User: The target is ribosomal RNA large subunit methyltransferase H from Acidobacteriota.

Target sequence: MKIQLLSVGKPKDVEAGRLHDRYAERVRQLGVPWDCRWVPEERLGSKYSDAHVRQREARSLLATLDARDRVIALHPAGTLRDTEQLARELPGWCRPRGVFVIGGPTGLHDDVLERSHLVWSLSPLTFPHELARVVLAEQLYRALSLQRGLPYHKA

Starting minibinder: GFSKEEIKKFIGKELYEMFEDSLKEFLKSINSKEEKEKYLKEIEFMISNYEKLAKNGDASDVSLFMLVLFREWREEVRKL

Predicted complex (target, then binder):
Amino acid sequence: MKIQLLSVGKPKDVEAGRLHDRYAERVRQLGVPWDCRWVPEERLGSKYSDAHVRQREARSLLATLDARDRVIALHPAGTLRDTEQLARELPGWCRPRGVFVIGGPTGLHDDVLERSHLVWSLSPLTFPHELARVVLAEQLYRALSLQRGLPYHKA
Amino acid sequence: GFSKEEIKKFIGKELYEMFEDSLKEFLKSINSKEEKEKYLKEIEFMISNYEKLAKNGDASDVSLFMLVLFREWREEVRKL
Repeated sequence: MKIQLLSVGKPKDVEAGRLHDRYAERVRQLGVPWDCRWVPEERLGSKYSDAHVRQREARSLLATLDARDRVIALHPAGTLRDTEQLARELPGWCRPRGVFVIGGPTGLHDDVLERSHLVWSLSPLTFPHELARVVLAEQLYRALSLQRGLPYHKA
Repeated sequence: GFSKEEIKKFIGKELYEMFEDSLKEFLKSINSKEEKEKYLKEIEFMISNYEKLAKNGDASDVSLFMLVLFREWREEVRKL
């Protein structure tokens, strides 16, 4: 079981980074490898459509993937899950490696969604991408703790 | 629970402002009664998940923060 977080754009926010790292480190302490990777955000100017930006970002994202990766696209049109559902499903998502994909400001291209094993919605509203990283890390740590019957670490 | 000022302290001013901007854009995107009802059901699903965690004593500070945000979003959608 391995987890990779794959994002469009380099994370920059100090507070979000500290919160994310807190939960990512707790996941690692459970013996689950967690690493982060990012691809450049496409900045093509106002002349190019959002769809064109998504397509170029998709090419970058897809180029990083191993054929055996299980890809979980984070997208508001995906399926919501409560904590119990996530705890039951998560092991199947991350073997051999679960790659959780967060798109850029223009969203994810259909090519990424088609490559995905599933499409997961963290919220009906789109989170700012750096907060999506925090929520994801906390949710995965909570799901792993529940699955293993461990006391969840509060605050 | 967290107040709005505690939320800003928790995640920082910049990220909080991005949230408020996201909420404004989301509210503008809702153009029908059917969409409004759909989103309220989805927001209620998320609130129920986080309330269950809080009731069971399992809430983290991030979970409590998310509960406050979803409750605020629910109220703004209800006003539409």

Model: Every structure and binding outcome here comes from computation, not experiment.

User: What's the verdict on mutating the binder's lysine 52 to asparagine and aspartate 58 to glutamate?

Model: Neutral: predicted binding is about unchanged, so the starting design remains the parent. Lys52 only grazes the target's Glu84, and asparagine makes no steady contact. Loop residue 58 keeps its hydrogen bond to the target's Arg142, a bond made through the binder's backbone and so available to either side chain.

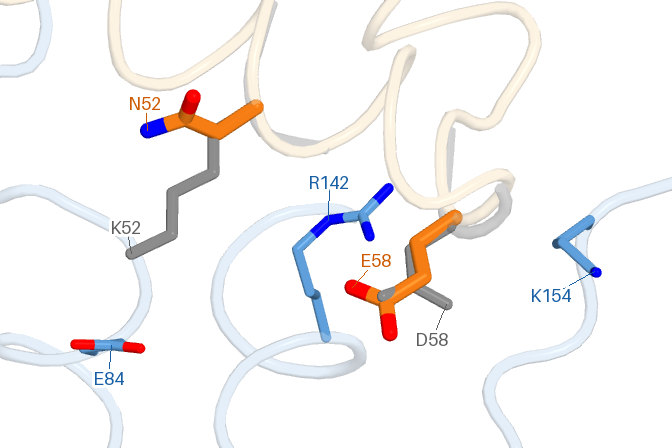
Aspartate 58 to glutamate and lysine 52 to asparagine near the target's Glu84, Arg142 and Lys154, with old side chains gray, new ones orange and target residues blue. In every panel, a dashed line is a polar contact in that particular model; the description keeps to bonds found in a majority of the models.

User: Does the mutant with leucine 15 to phenylalanine and asparagine 49 to histidine retain less affinity than the parent?

Model: Yes, it is predicted to retain far less, and is dropped. Phe15 keeps leucine's contact with the target's Leu131 and adds Asp13, Ala16 and Glu130. In helix 3, Asn49 rests against the target's Asp82 and hydrogen bonds to Thr83, including its backbone, whereas histidine hardly reaches Thr83. Losing those bonds is a plausible cause, though the larger ring at 15 may contribute.

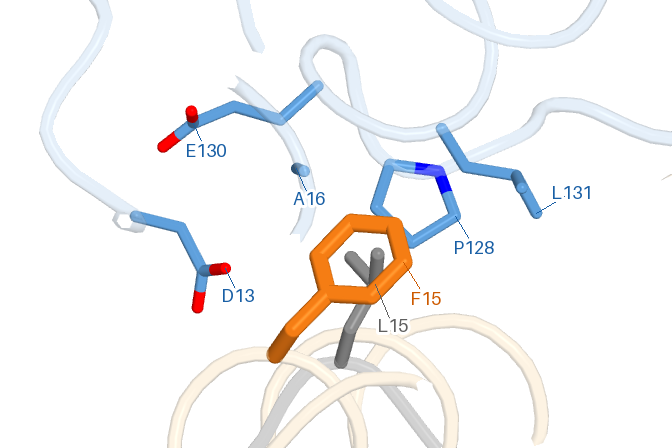
Leucine 15 to phenylalanine among the target's Asp13, Ala16, Glu130 and Leu131.

User: How does binding shift, if at all, with glutamate 14 to aspartate and alanine 59 to leucine?

Model: It hardly shifts in the model, and the parent stays. Shortening residue 14 moves its negative charge away from the target's Asp13, with no evident benefit. Leu59, like alanine, only brushes the target's Arg142 and Lys154.

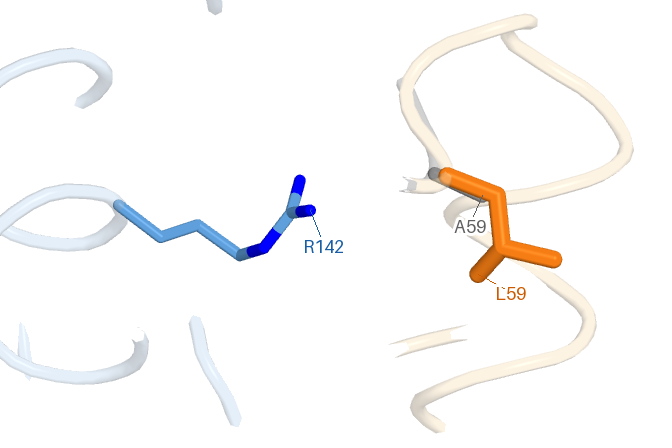
Alanine 59 to leucine beside the target's Arg142.

User: Should I expect serine 22 to tyrosine with methionine 66 to tyrosine to keep, gain or lose binding?

Model: Expect a large loss, so neither is kept. Tyr22 lies against the target's Thr126, Phe127 and Pro128, a loop serine barely reaches. Tyr66 still touches the target's Val135 and hydrogen bonds to its backbone, but gives up methionine's contact with Phe127. The binder's Val62 also loses the target's Val134. Either ring, or both, may be too bulky for the surfaces to fit closely.

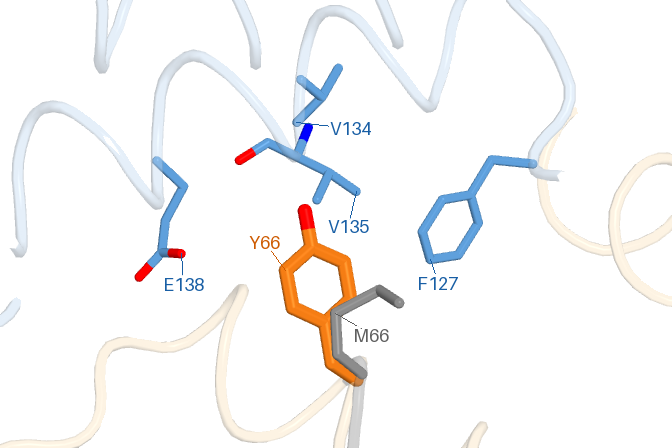
Methionine 66 to tyrosine near the target's Phe127, Val134, Val135 and Glu138.

User: Do leucine 23 to histidine and glutamate 42 to leucine compromise recognition of the target?

Model: Yes, predicted recognition suffers, and the parent stands. Residue 23 skims the target's Leu125 either way, and Leu42 meets the target's Leu80 and Pro124 as glutamate does. The binder's Val62 again loses the target's Val134, but the contacts at the mutated sites don't explain the decline.

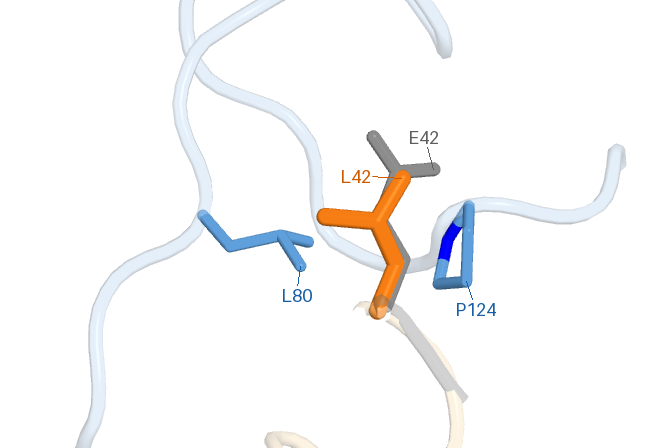
Glutamate 42 to leucine beside the target's Leu80 and Pro124.

User: Are methionine 46 to leucine and serine 60 to threonine likely to strengthen binding?

Model: Yes, the prediction improves, and this mutant becomes the parent. Leu46 in helix 3 keeps the target's Leu80 and adds Ser123. In the following loop, Thr60 preserves serine's hydrogen bond to the target's Glu138 and nestles against Tyr23 and Glu138 in place of Tyr152. The binder's Phe70 gains the target's Phe127, while Gly57 loses a backbone hydrogen bond to the target's Lys154. Branched side chains may fit more snugly here, though neither mutation can be credited alone.

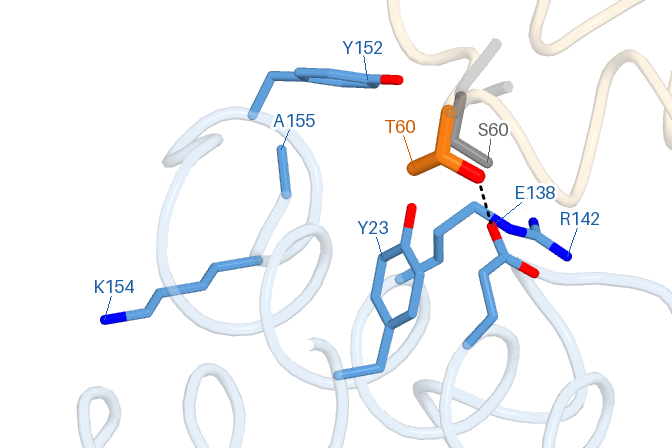
Serine 60 to threonine near the target's Tyr23, Glu138 and Tyr152.

User: What's the verdict on methionine 18 to leucine with methionine 66 to leucine?

Model: Predicted binding is much the same, so both methionines stay. Leu18 still meets the target's Pro128, and Leu66 retains its Phe127 and Val135. That hydrophobic patch seems to accept either medium-sized nonpolar side chain.

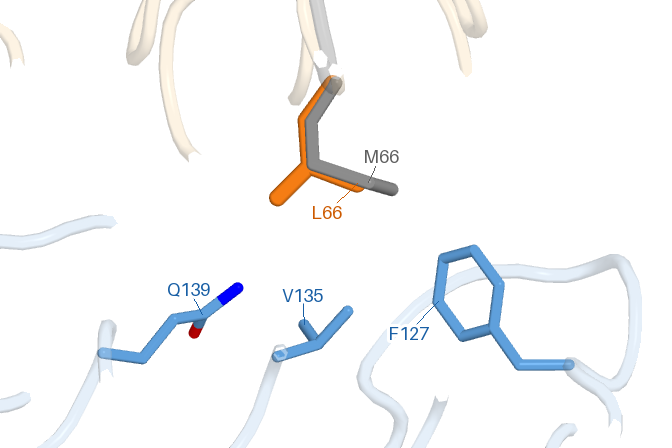
Methionine 66 to leucine near the target's Phe127, Val135 and Gln139.

User: Is there less affinity than in the parent with phenylalanine 26 to glutamine and tyrosine 50 to phenylalanine?

Model: No, the computed affinity is similar, and the parent stays. Gln26 trades packing against the target's Pro124 and Leu125 for contact with Thr126 and a hydrogen bond to its backbone. Phe50 lacks the hydroxyl that bonds to the target's Gln139, while the binder's Phe19 picks up the target's Leu131. Gains and losses may cancel.

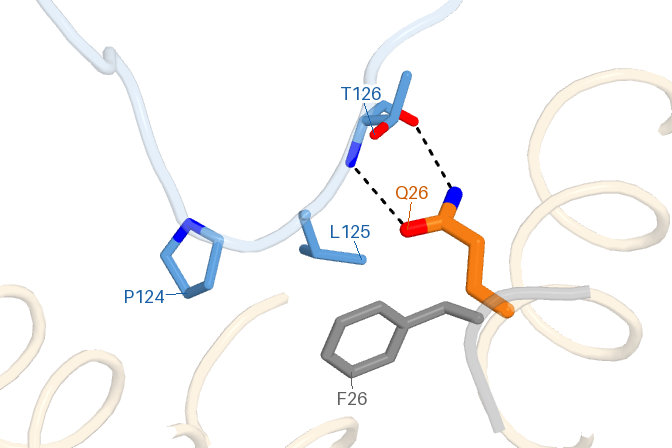
Phenylalanine 26 to glutamine beside the target's Pro124, Leu125 and Thr126.

User: Can you tell me how binding shifts with glutamate 35 to leucine and leucine 53 to isoleucine?

Model: No real shift is predicted, and neither is adopted. Residue 35 has no steady target contact in either form. Ile53 keeps the target's Arg142 but lets go of Thr83, suggesting that this contact adds little.

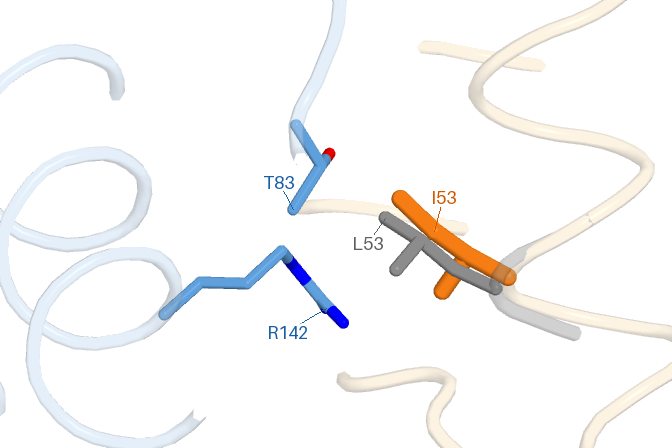
Leucine 53 to isoleucine near the target's Thr83 and Arg142.

User: Is a mutant with isoleucine 11 to leucine and lysine 52 to arginine expected to keep, gain or lose binding?

Model: It is expected to keep it, leaving the parent in place. Residue 11 only grazes the target around Glu15 and Leu131 either way. In this parent, Lys52 forms a salt bridge with the target's Glu84, and arginine pairs with Asp82 instead, exchanging one acidic partner for another.

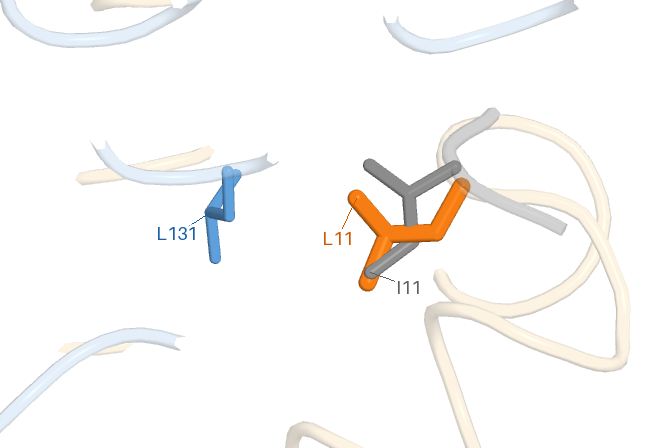
Isoleucine 11 to leucine near the target's Leu131.

User: Is recognition compromised by methionine 18 to lysine and glutamate 75 to aspartate?

Model: No, modelled recognition is unaffected, and the parent is unchanged. Lys18 keeps the contact with the target's Pro128, probably through its hydrocarbon stem. Residue 75 makes no steady target contact before or after.

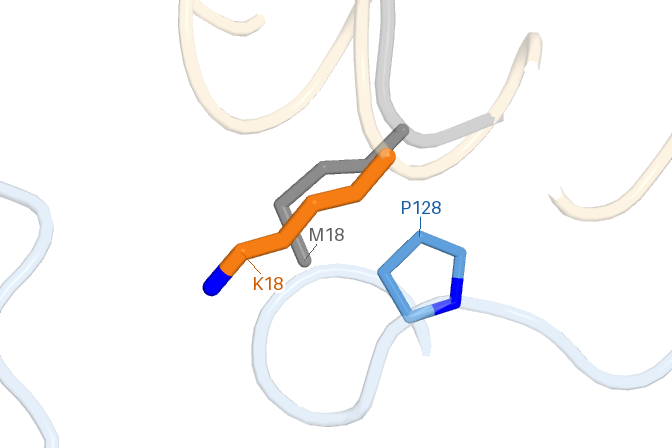
Methionine 18 to lysine beside the target's Pro128.

User: Are asparagine 49 to tyrosine and serine 63 to asparagine likely to strengthen binding?

Model: No, they probably weaken it greatly, and are discarded. The mutant cannot be placed on the target with confidence, so its contacts are unknown. In the parent, Ser63 barely reaches the target's Glu138 and Arg142, while Asn49 hydrogen bonds to Thr83. Both mutants that put a ring at 49 fare much worse, suggesting that the small amide matters, though each carries a second mutation.

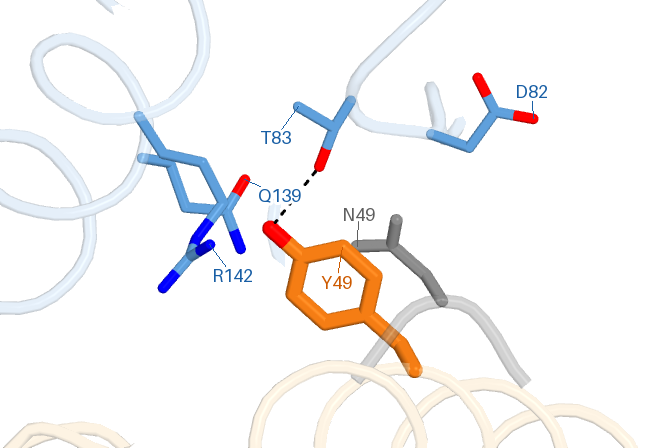
Asparagine 49 to tyrosine with the target's Asp82, Thr83, Gln139 and Arg142.

User: What's the verdict on methionine 18 to lysine with glutamate 42 to glutamine?

Model: Neutral in the prediction, so the parent stays. Lys18 again meets the target's Pro128, and Gln42 keeps its Leu80 and Pro124. Those partners are uncharged, which may be why glutamate's charge is dispensable.

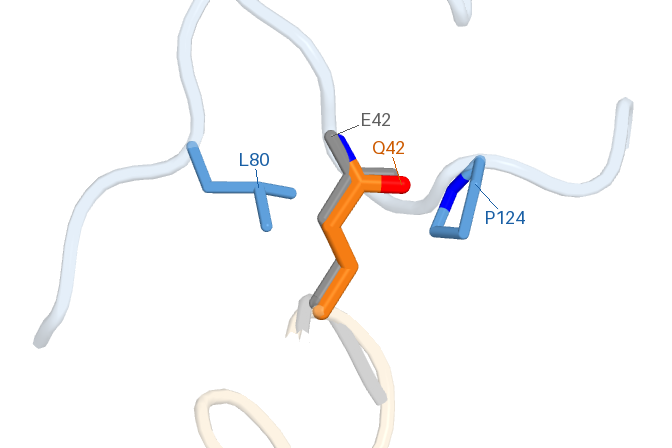
Glutamate 42 to glutamine beside the target's Leu80 and Pro124.

User: Do phenylalanine 10 to valine and leucine 53 to methionine leave less affinity than the parent has?

Model: No, predicted affinity is about equal, and neither is carried forward. Val10 in helix 1 still reaches the target's Leu19, so a ring seems unnecessary. Met53 covers the target's Thr83 and Arg142 as leucine does.

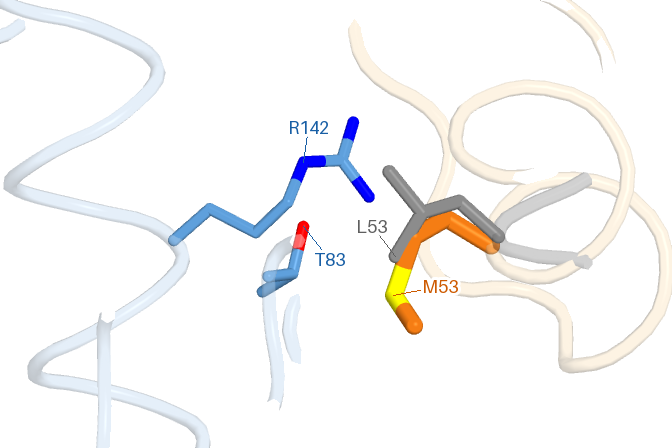
Leucine 53 to methionine near the target's Thr83 and Arg142.

User: Which way does binding shift, if at all, with phenylalanine 19 to leucine and serine 22 to asparagine?

Model: It shifts upward in the model, making this the new parent. In helix 2, Leu19 exchanges phenylalanine's contact with the target's Phe127 for Pro128 and Leu131. Asn22 hydrogen bonds to the backbone of the target's Thr126, which serine only skims, and the binder's Ile11 now settles against the target's Leu131. A smaller hydrophobic residue and a longer polar one may together suit this loop better, but their shares can't be separated.

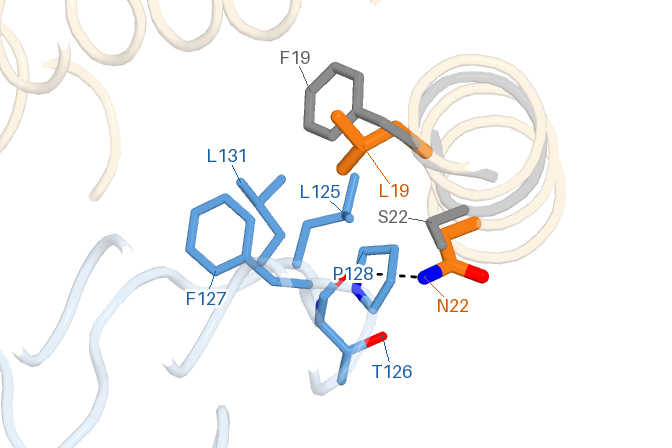
Phenylalanine 19 to leucine and serine 22 to asparagine near the target's Thr126, Phe127, Pro128 and Leu131.

User: Would you expect phenylalanine 10 to leucine with methionine 18 to lysine to keep, gain or lose binding?

Model: It is likely to keep it, and the parent stands. Leu10 holds the target's Leu19, and Lys18 its Pro128. The binder's Leu15 and Leu19 add the target's Glu130 and Phe127 respectively, with no apparent benefit.

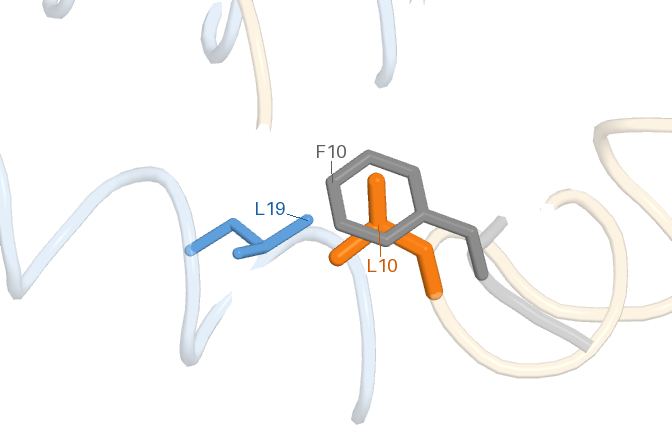
Phenylalanine 10 to leucine beside the target's Leu19.

User: On this parent, do methionine 18 to lysine and glutamate 42 to glutamine compromise recognition?

Model: No, predicted recognition is unaffected, and the pair is again left out. Lys18 keeps the target's Pro128, while Gln42 touches its Pro124 as well as Leu80, apparently too small a change to matter.

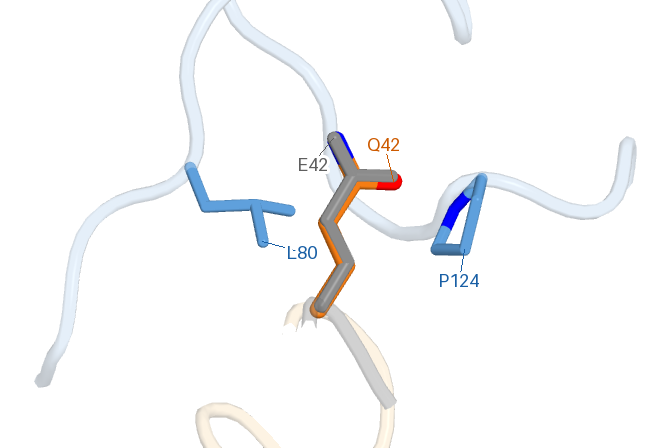
Glutamate 42 to glutamine near the target's Leu80 and Pro124.

User: Are tyrosine 39 to arginine and leucine 53 to isoleucine likely to strengthen binding?

Model: No, they are probably neutral, so the parent stays. Arg39 largely gives up tyrosine's contact with the target's Pro124, which the binder's Glu42 picks up. Ile53 leans on the target's Arg142, which leucine only brushes in this parent. These small exchanges may balance.

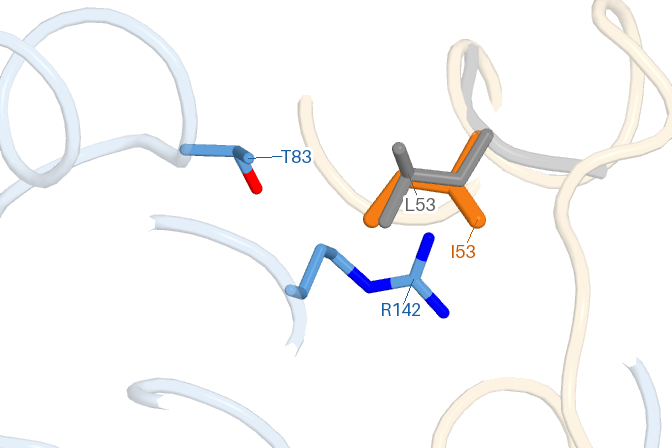
Leucine 53 to isoleucine beside the target's Thr83 and Arg142.

User: Which design is best overall, and what does this target want from a binder?

Model: The best carries phenylalanine 19 to leucine, serine 22 to asparagine, methionine 46 to leucine and serine 60 to threonine. It is predicted to bind far better than the start, with a confidently modelled interface.

Its sequence is: GFSKEEIKKFIGKELYEMLEDNLKEFLKSINSKEEKEKYLKEIEFLISNYEKLAKNGDATDVSLFMLVLFREWREEVRKL

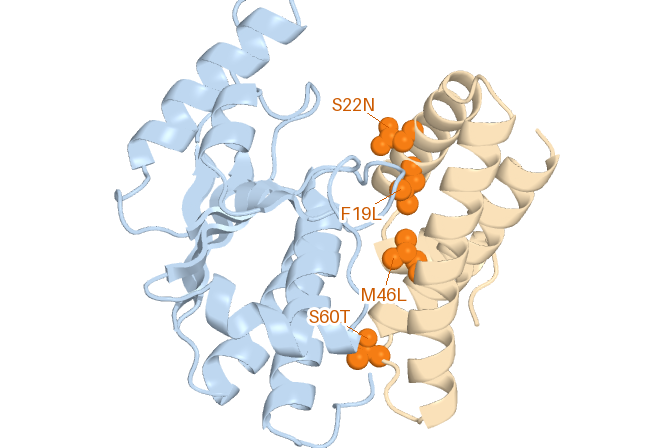
The final complex, with the target pale blue, the binder pale orange and side chains that differ from the start as orange spheres.

The predictions favor a broad hydrophobic face. The binder's Leu19, Val62, Phe65, Met66, Phe70 and Trp73 cover the target's Leu125, Phe127, Pro128, Leu131, Val134 and Val135, while Phe45 and Leu46 meet the target's Leu80. Of these, only 19, 46 and 66 are varied, and leucine suits each.

They also favor compact polar side chains on the binder: Asn49 for the target's Thr83, Asn22 for its Thr126 backbone and Thr60 for its Glu138. The binder's Asp61, never varied, forms a salt bridge with the target's Arg22. Binder positions 10, 18 and 53 tolerate several side chains with hydrocarbon to offer.

The predictions argue against rings at 49, tyrosines at 22 and 66 together, and His23 with Leu42. Since the mutations come in pairs, these warnings rest on combinations, and added contacts alone are no promise of better predicted binding.